# Antibody Fv design against an archaeal Roadblock/LAMTOR2 protein

The target is an archaeal protein containing a Roadblock/LAMTOR2 domain, and the sequence shown may be only one domain of it. The binding site spans a helix near the N-terminus and neighboring strands and loops, on a surface rich in glutamate.

Target sequence: MSSRKSTKVALEEILLELEKSDPDIEASALVRRDGLIMAAALPEGIDKTLVAAMTAAVLNIGSRALEELKRGSLKELLVRGENGLICIMRATSDSVLSTIVRSEANIGLVLVEMRKAVQKISQILT

Starting antibody Fv: VH: QVQLQESGPGLVKPSQTLSLTCTVSGGSITSESYYWSWIRQPPGKGLEWIGVITYGGSTLYSPSLKSRVSISWDTSKNQFSLKLSSVTPADTAVYYCARMGKIGESRVYDYWGQGTMVTVSS VL: QSALTQPPSVSGTPGQSVTISCAGANNRIRNIDYVSWYQQLPGTAPKLMIYKLSKRPSGIPDRFSGSKSGNTASLTISGLQAEDEADYYCASRAGSYSYVFGTGTKLTVL

Binder residues carry H: or L: for the heavy or light chain, and unprefixed residues belong to the target. Numbering is sequential along each chain. Each trial modifies the template, the best design so far. All structures and outcomes here are computed by a model, not measured in an assay.

## Trial 1

With H:Leu60Pro and L:Arg28Tyr, the binder probably binds worse than the template. In the starting design, H:Leu60 in CDR-H2 packs against Lys20, while L:Arg28 in CDR-L1 only grazes Asn83. The variant has no reliable pose, so its contacts are unknown. Proline removes a backbone NH and may distort CDR-H2.

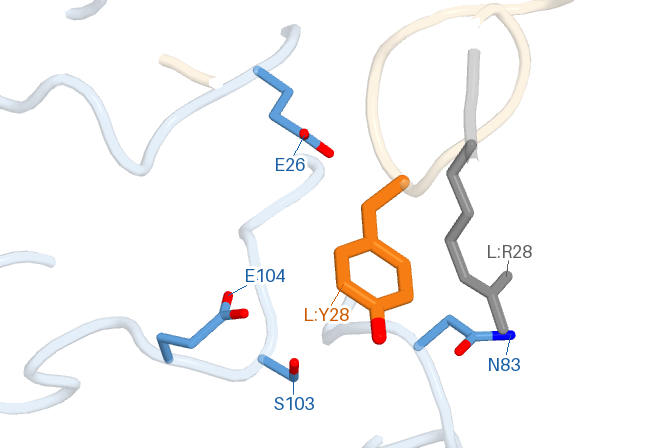
L:Arg28Tyr overlaid on the template's pose near Glu26 and Asn83, with the old side chain gray, the new one orange and target residues blue. Throughout, dashed lines are the polar contacts of just the one model drawn; the discussion ignores those that don't recur across predictions.

## Trial 2

Modelling H:Ser106Gly and L:Ser96Asp suggests poorer binding. H:Ser106 in CDR-H3 hardly reaches Glu44, but L:Ser96 in CDR-L3 hydrogen-bonds to Glu19 and the Ala41 backbone. No dependable pose emerges. Aspartate plausibly fits this close polar site badly, especially beside the negative Glu19.

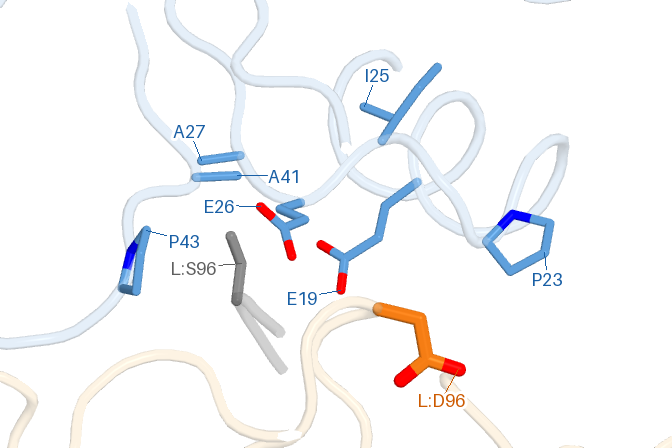
L:Ser96Asp overlaid on the template's pose near Glu19 and Ala41.

## Trial 3

After H:Thr59Arg and L:Arg30Tyr, predicted binding moves downward. The H:Thr59 backbone hydrogen-bonds to Lys20, and L:Arg30 in CDR-L1 lies near the like-charged Arg102. Tyrosine would remove that repulsion, but the new arginine could create another beside Lys20. The variant's pose is too uncertain to check either idea.

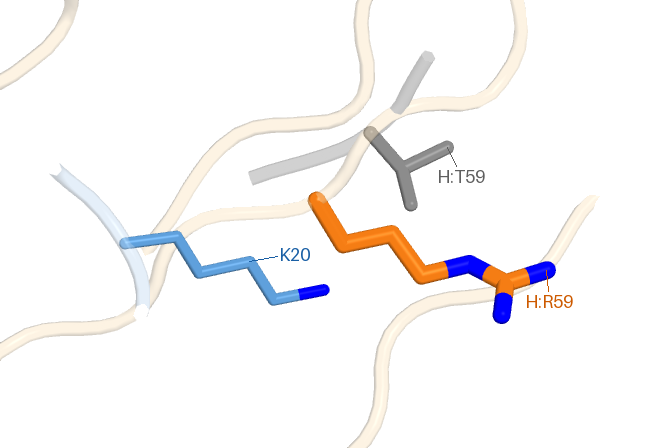
H:Thr59Arg beside Lys20.

## Trial 4

With H:Ser31Asp and H:Arg107Tyr, the binder is predicted to grip the target better. Position H:31 in CDR-H1 makes no lasting contact before or after. H:Tyr107 in CDR-H3 keeps the arginine's backbone hydrogen bond to Glu44 and adds packing against that residue. A ring covering the glutamate's aliphatic stem could explain the gain, although neither substitution is tested alone. Both enter the template.

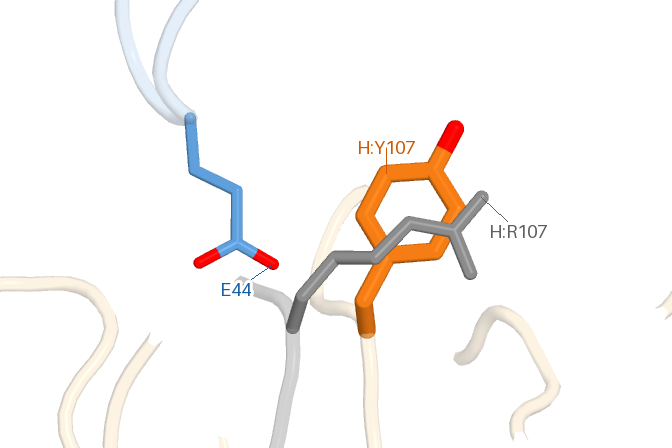
H:Arg107Tyr beside Glu44.

## Trial 5

Computationally, the binder carrying L:Arg28Lys and L:Ser96Phe compares unfavorably with the template. In this template, L:Arg28 forms a salt bridge with Glu26 and packs against Arg102 despite their like charges. Lysine holds no stable contact, suggesting that positive charge alone is insufficient.

L:Phe96 packs against Ala41 and Leu42 but loses the serine's hydrogen bonds to Glu19 and Ala41. Its neighbor L:Tyr97 also loses its packing on Ala41.

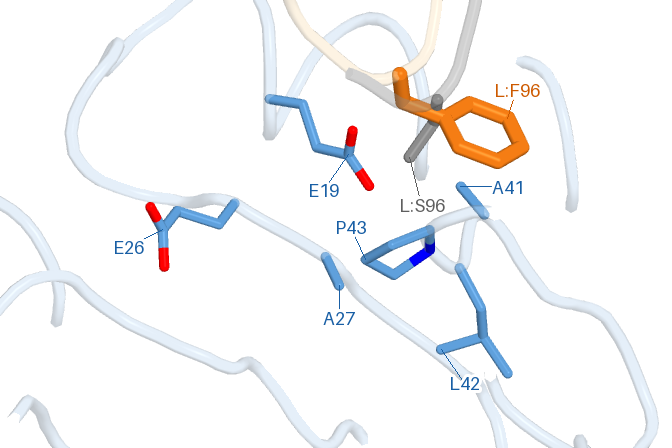
L:Ser96Phe near Glu19, Ala41 and Leu42.

## Trial 6

H:Leu60Pro with H:Glu105Tyr is expected to weaken binding greatly. Proline again replaces the leucine resting on Lys20, while H:Glu105 in CDR-H3 only brushes Glu44. The model cannot place the variant reliably. Both designs with this proline lose ground, but each has a second substitution.

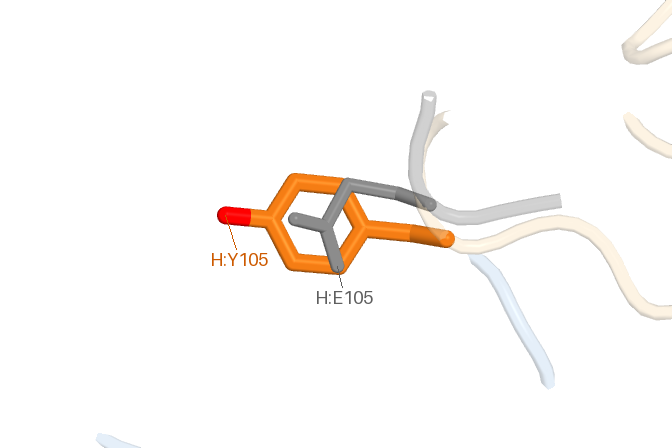
H:Glu105Tyr overlaid on the template's pose, with no target residue close enough to draw.

## Trial 7

With H:Thr59Trp and L:Asn31Leu, the binder probably binds far worse. H:Thr59 bonds to Lys20 through its backbone, and L:Asn31 in CDR-L1 here lies at the fringe of Glu44 and Gly45. There is no trustworthy new pose. Tryptophan, like arginine earlier, may be too bulky to preserve the backbone's position.

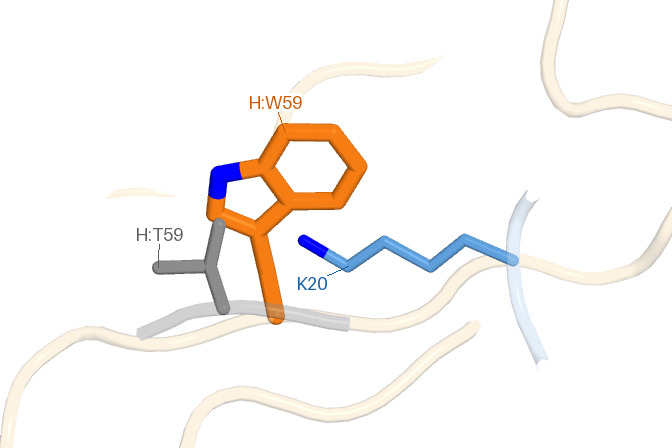
H:Thr59Trp beside Lys20.

## Trial 8

Modelling L:Arg93His and L:Tyr97Trp suggests much poorer binding. In CDR-L3, L:Arg93 packs against Glu44, and L:Tyr97 against Leu16 and Ala41. The variant's placement is unresolved. Histidine is shorter and mostly neutral, a potentially poorer partner for glutamate, while tryptophan may overfill the tyrosine's space.

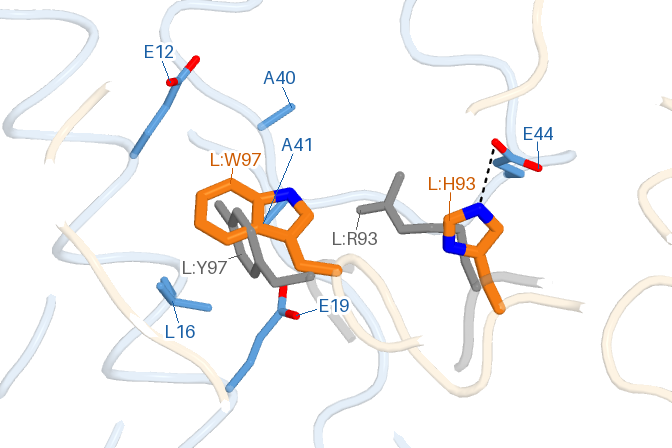
L:Tyr97Trp and L:Arg93His near Leu16, Ala41 and Glu44.

## Trial 9

After H:Tyr55Leu and L:Gly95Ser, modelled binding declines. H:Tyr55 in CDR-H2 packs on Val9 and hydrogen-bonds to Glu12, while L:Gly95 in CDR-L3 just skims Glu19. No credible pose results. Leucine stays hydrophobic but lacks a hydroxyl, so it probably cannot serve both of the tyrosine's partners.

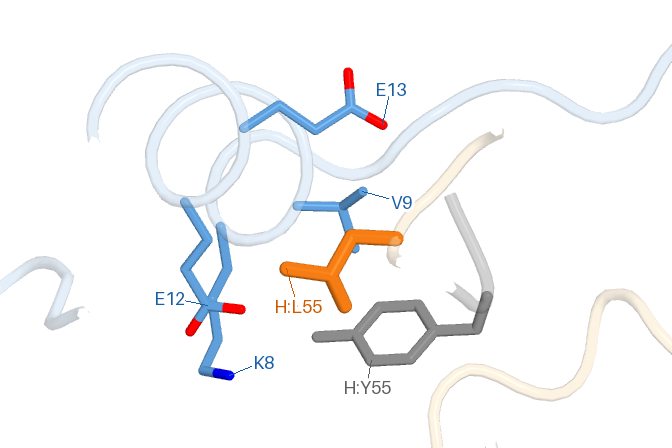
H:Tyr55Leu near Val9 and Glu12.

## Trial 10

With H:Met100Glu and H:Glu105Asp, the binder is predicted to grip the target far better. Both sit in CDR-H3, where H:100 has no persistent target contact and H:105 only grazes Glu44, before and after.

The changes appear elsewhere. H:Thr59 gains another hydrogen bond to Lys20, and L:Ser96 gains packing on Leu42 and a bond to its backbone, while L:Tyr97 loses its packing on Ala41. The substituted residues' own contacts do not explain the gain, which may come from a shift in loop shape. Both are carried forward.

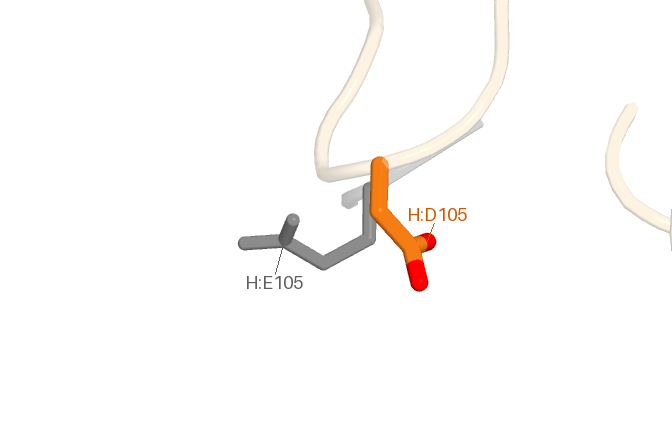
H:Glu105Asp, with no target residue close enough to draw.

## Trial 11

Computationally, the binder carrying H:Tyr35Lys and L:Tyr34Thr compares very unfavorably with the template. H:Tyr35 in CDR-H1 scarcely meets Leu16, whereas L:Tyr34 in CDR-L1 packs on Glu44 and Gly45. The variant lacks a settled pose. Glycine leaves the backbone exposed, and a flat ring probably covers it better than threonine can.

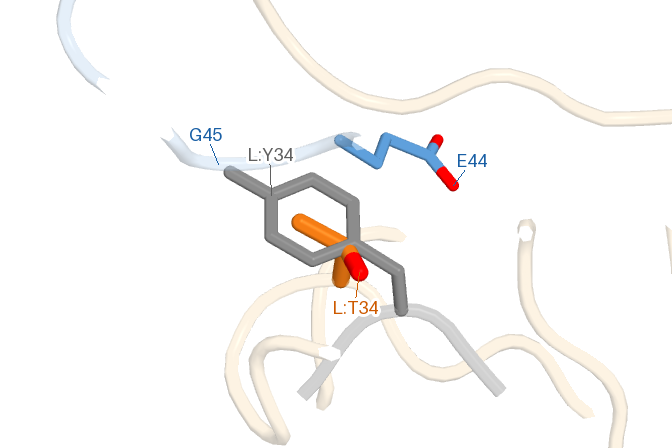
L:Tyr34Thr beside Glu44 and Gly45.

## Trial 12

H:Glu32Asp with H:Gly56Ala is expected to weaken binding sharply. In CDR-H1, the shorter aspartate loses the glutamate's packing on Val9. In CDR-H2, alanine packs on Glu13 but gives up the glycine's backbone hydrogen bond to Lys5.

H:Ser58 also loses bonds to Glu13 and Glu17, and H:Thr59 loses one to Lys20. Even a methyl group at H:56 may push this loop out of register with the helix.

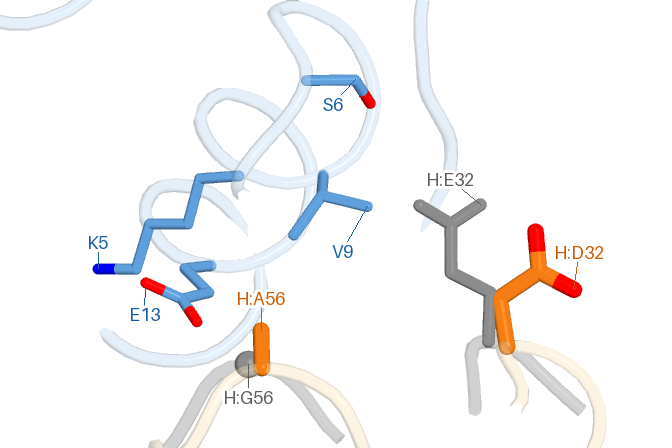
H:Gly56Ala and H:Glu32Asp near Lys5, Val9 and Glu13.

## Trial 13

With L:Tyr34Met and L:Gly95Phe, the binder probably binds much worse. The ring covering Glu44 and Gly45 becomes a flexible chain, and a glycine at the edge of Pro43 and Glu44 becomes bulky. The pose is uncertain, but lost aromatic packing and crowding of CDR-L3 are both plausible.

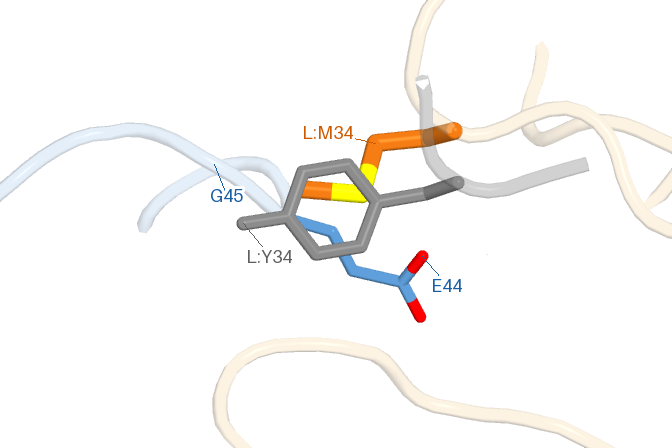
L:Tyr34Met beside Glu44 and Gly45.

## Trial 14

Modelling H:Gly56Asp and L:Ser96His suggests far poorer binding. H:Gly56 bonds to Lys5, and L:Ser96 to Glu19 and the backbones of Ala41 and Leu42. The model finds no convincing pose. Both replacements are larger, which fits the idea that these positions have little spare room.

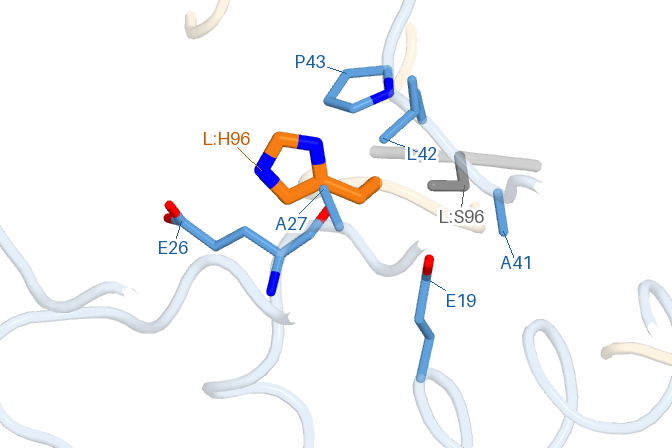
L:Ser96His near Glu19, Ala41 and Leu42.

## Trial 15

After H:Gly57Ala and H:Leu60Tyr, predicted binding falls steeply. H:Ala57 loses the glycine's faint contact with Glu13, while H:Tyr60 keeps the packing on Lys20 and adds Leu16. However, H:Ser58 loses hydrogen bonds to Glu13 and Glu17, and H:Thr59 loses one to Lys20. The extra packing apparently cannot compensate for a disturbed CDR-H2.

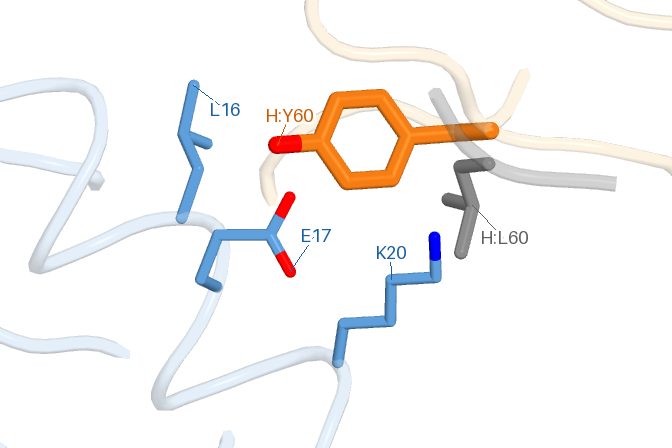
H:Leu60Tyr near Leu16, Glu17 and Lys20.

## Trial 16

With H:Tyr35Leu and L:Arg28Trp, the binder is predicted to grip the target far worse. H:Leu35 loses the tyrosine's marginal contact with Leu16. L:Trp28 packs on Glu26 and Pro43, but forfeits the arginine's salt bridge to Glu26, its bond to the Asn83 backbone and its packing on Arg102.

H:Thr54 and H:Ser58 also lose their hydrogen bonds to Glu13. H:Tyr35 may therefore help support CDR-H2, though no variant isolates it.

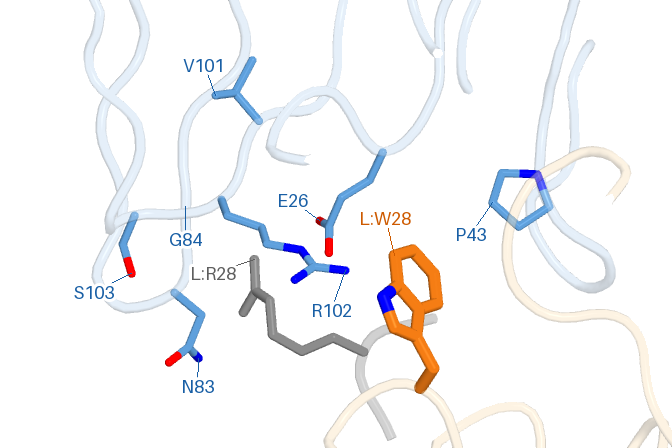
L:Arg28Trp near Glu26, Pro43, Asn83 and Arg102.

## What this target wants from a binder

The best design is the template from trial 10, carrying H:Ser31Asp, H:Met100Glu, H:Glu105Asp and H:Arg107Tyr. Its modelled interface is confident, and its predicted binding is far better than that of the starting design.

Final sequence: VH: QVQLQESGPGLVKPSQTLSLTCTVSGGSITDESYYWSWIRQPPGKGLEWIGVITYGGSTLYSPSLKSRVSISWDTSKNQFSLKLSSVTPADTAVYYCAREGKIGDSYVYDYWGQGTMVTVSS VL: QSALTQPPSVSGTPGQSVTISCAGANNRIRNIDYVSWYQQLPGTAPKLMIYKLSKRPSGIPDRFSGSKSGNTASLTISGLQAEDEADYYCASRAGSYSYVFGTGTKLTVL

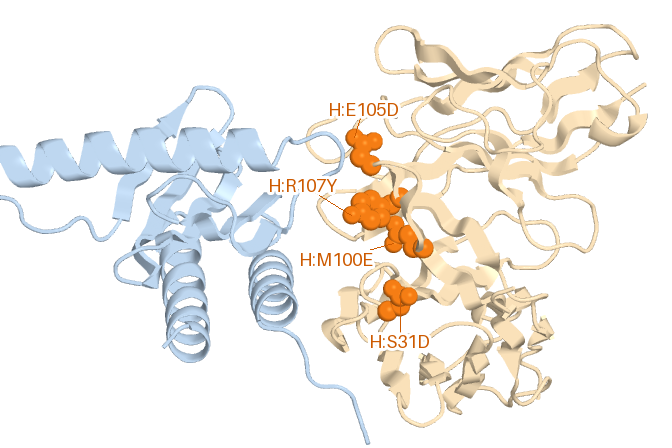
The final complex, with the target pale blue, the binder pale orange and side chains that differ from the start shown as orange spheres.

Along the target helix, the predictions favor a compact, polar CDR-H2. H:Thr54, H:Ser58 and H:Thr59 hydrogen-bond to Glu13, Glu17 and Lys20, with glycines at H:56 and H:57. H:Tyr55 supplies both a ring for Val9 and a hydroxyl for Glu12, flanked by H:Glu32 packing on Val9 and H:Leu60 on Lys20.

Around Glu44 and Gly45, they favor packing from H:Tyr107, L:Tyr34 and L:Arg93, with L:Asn31 bonding to the backbone. L:96 suits a small hydroxyl side chain between Glu19 and the Ala41–Leu42 backbone, L:97 a tyrosine against Leu16, and L:28 an arginine reaching Glu26. The acidic pair H:Glu100 and H:Asp105 is also favored, apparently through an indirect effect.

Since every trial pairs substitutions, these individual preferences remain inferences. The predictions argue against proline or added bulk in CDR-H2, larger residues at L:95 and L:96, removing the tyrosines, and trading hydrogen bonds for extra packing.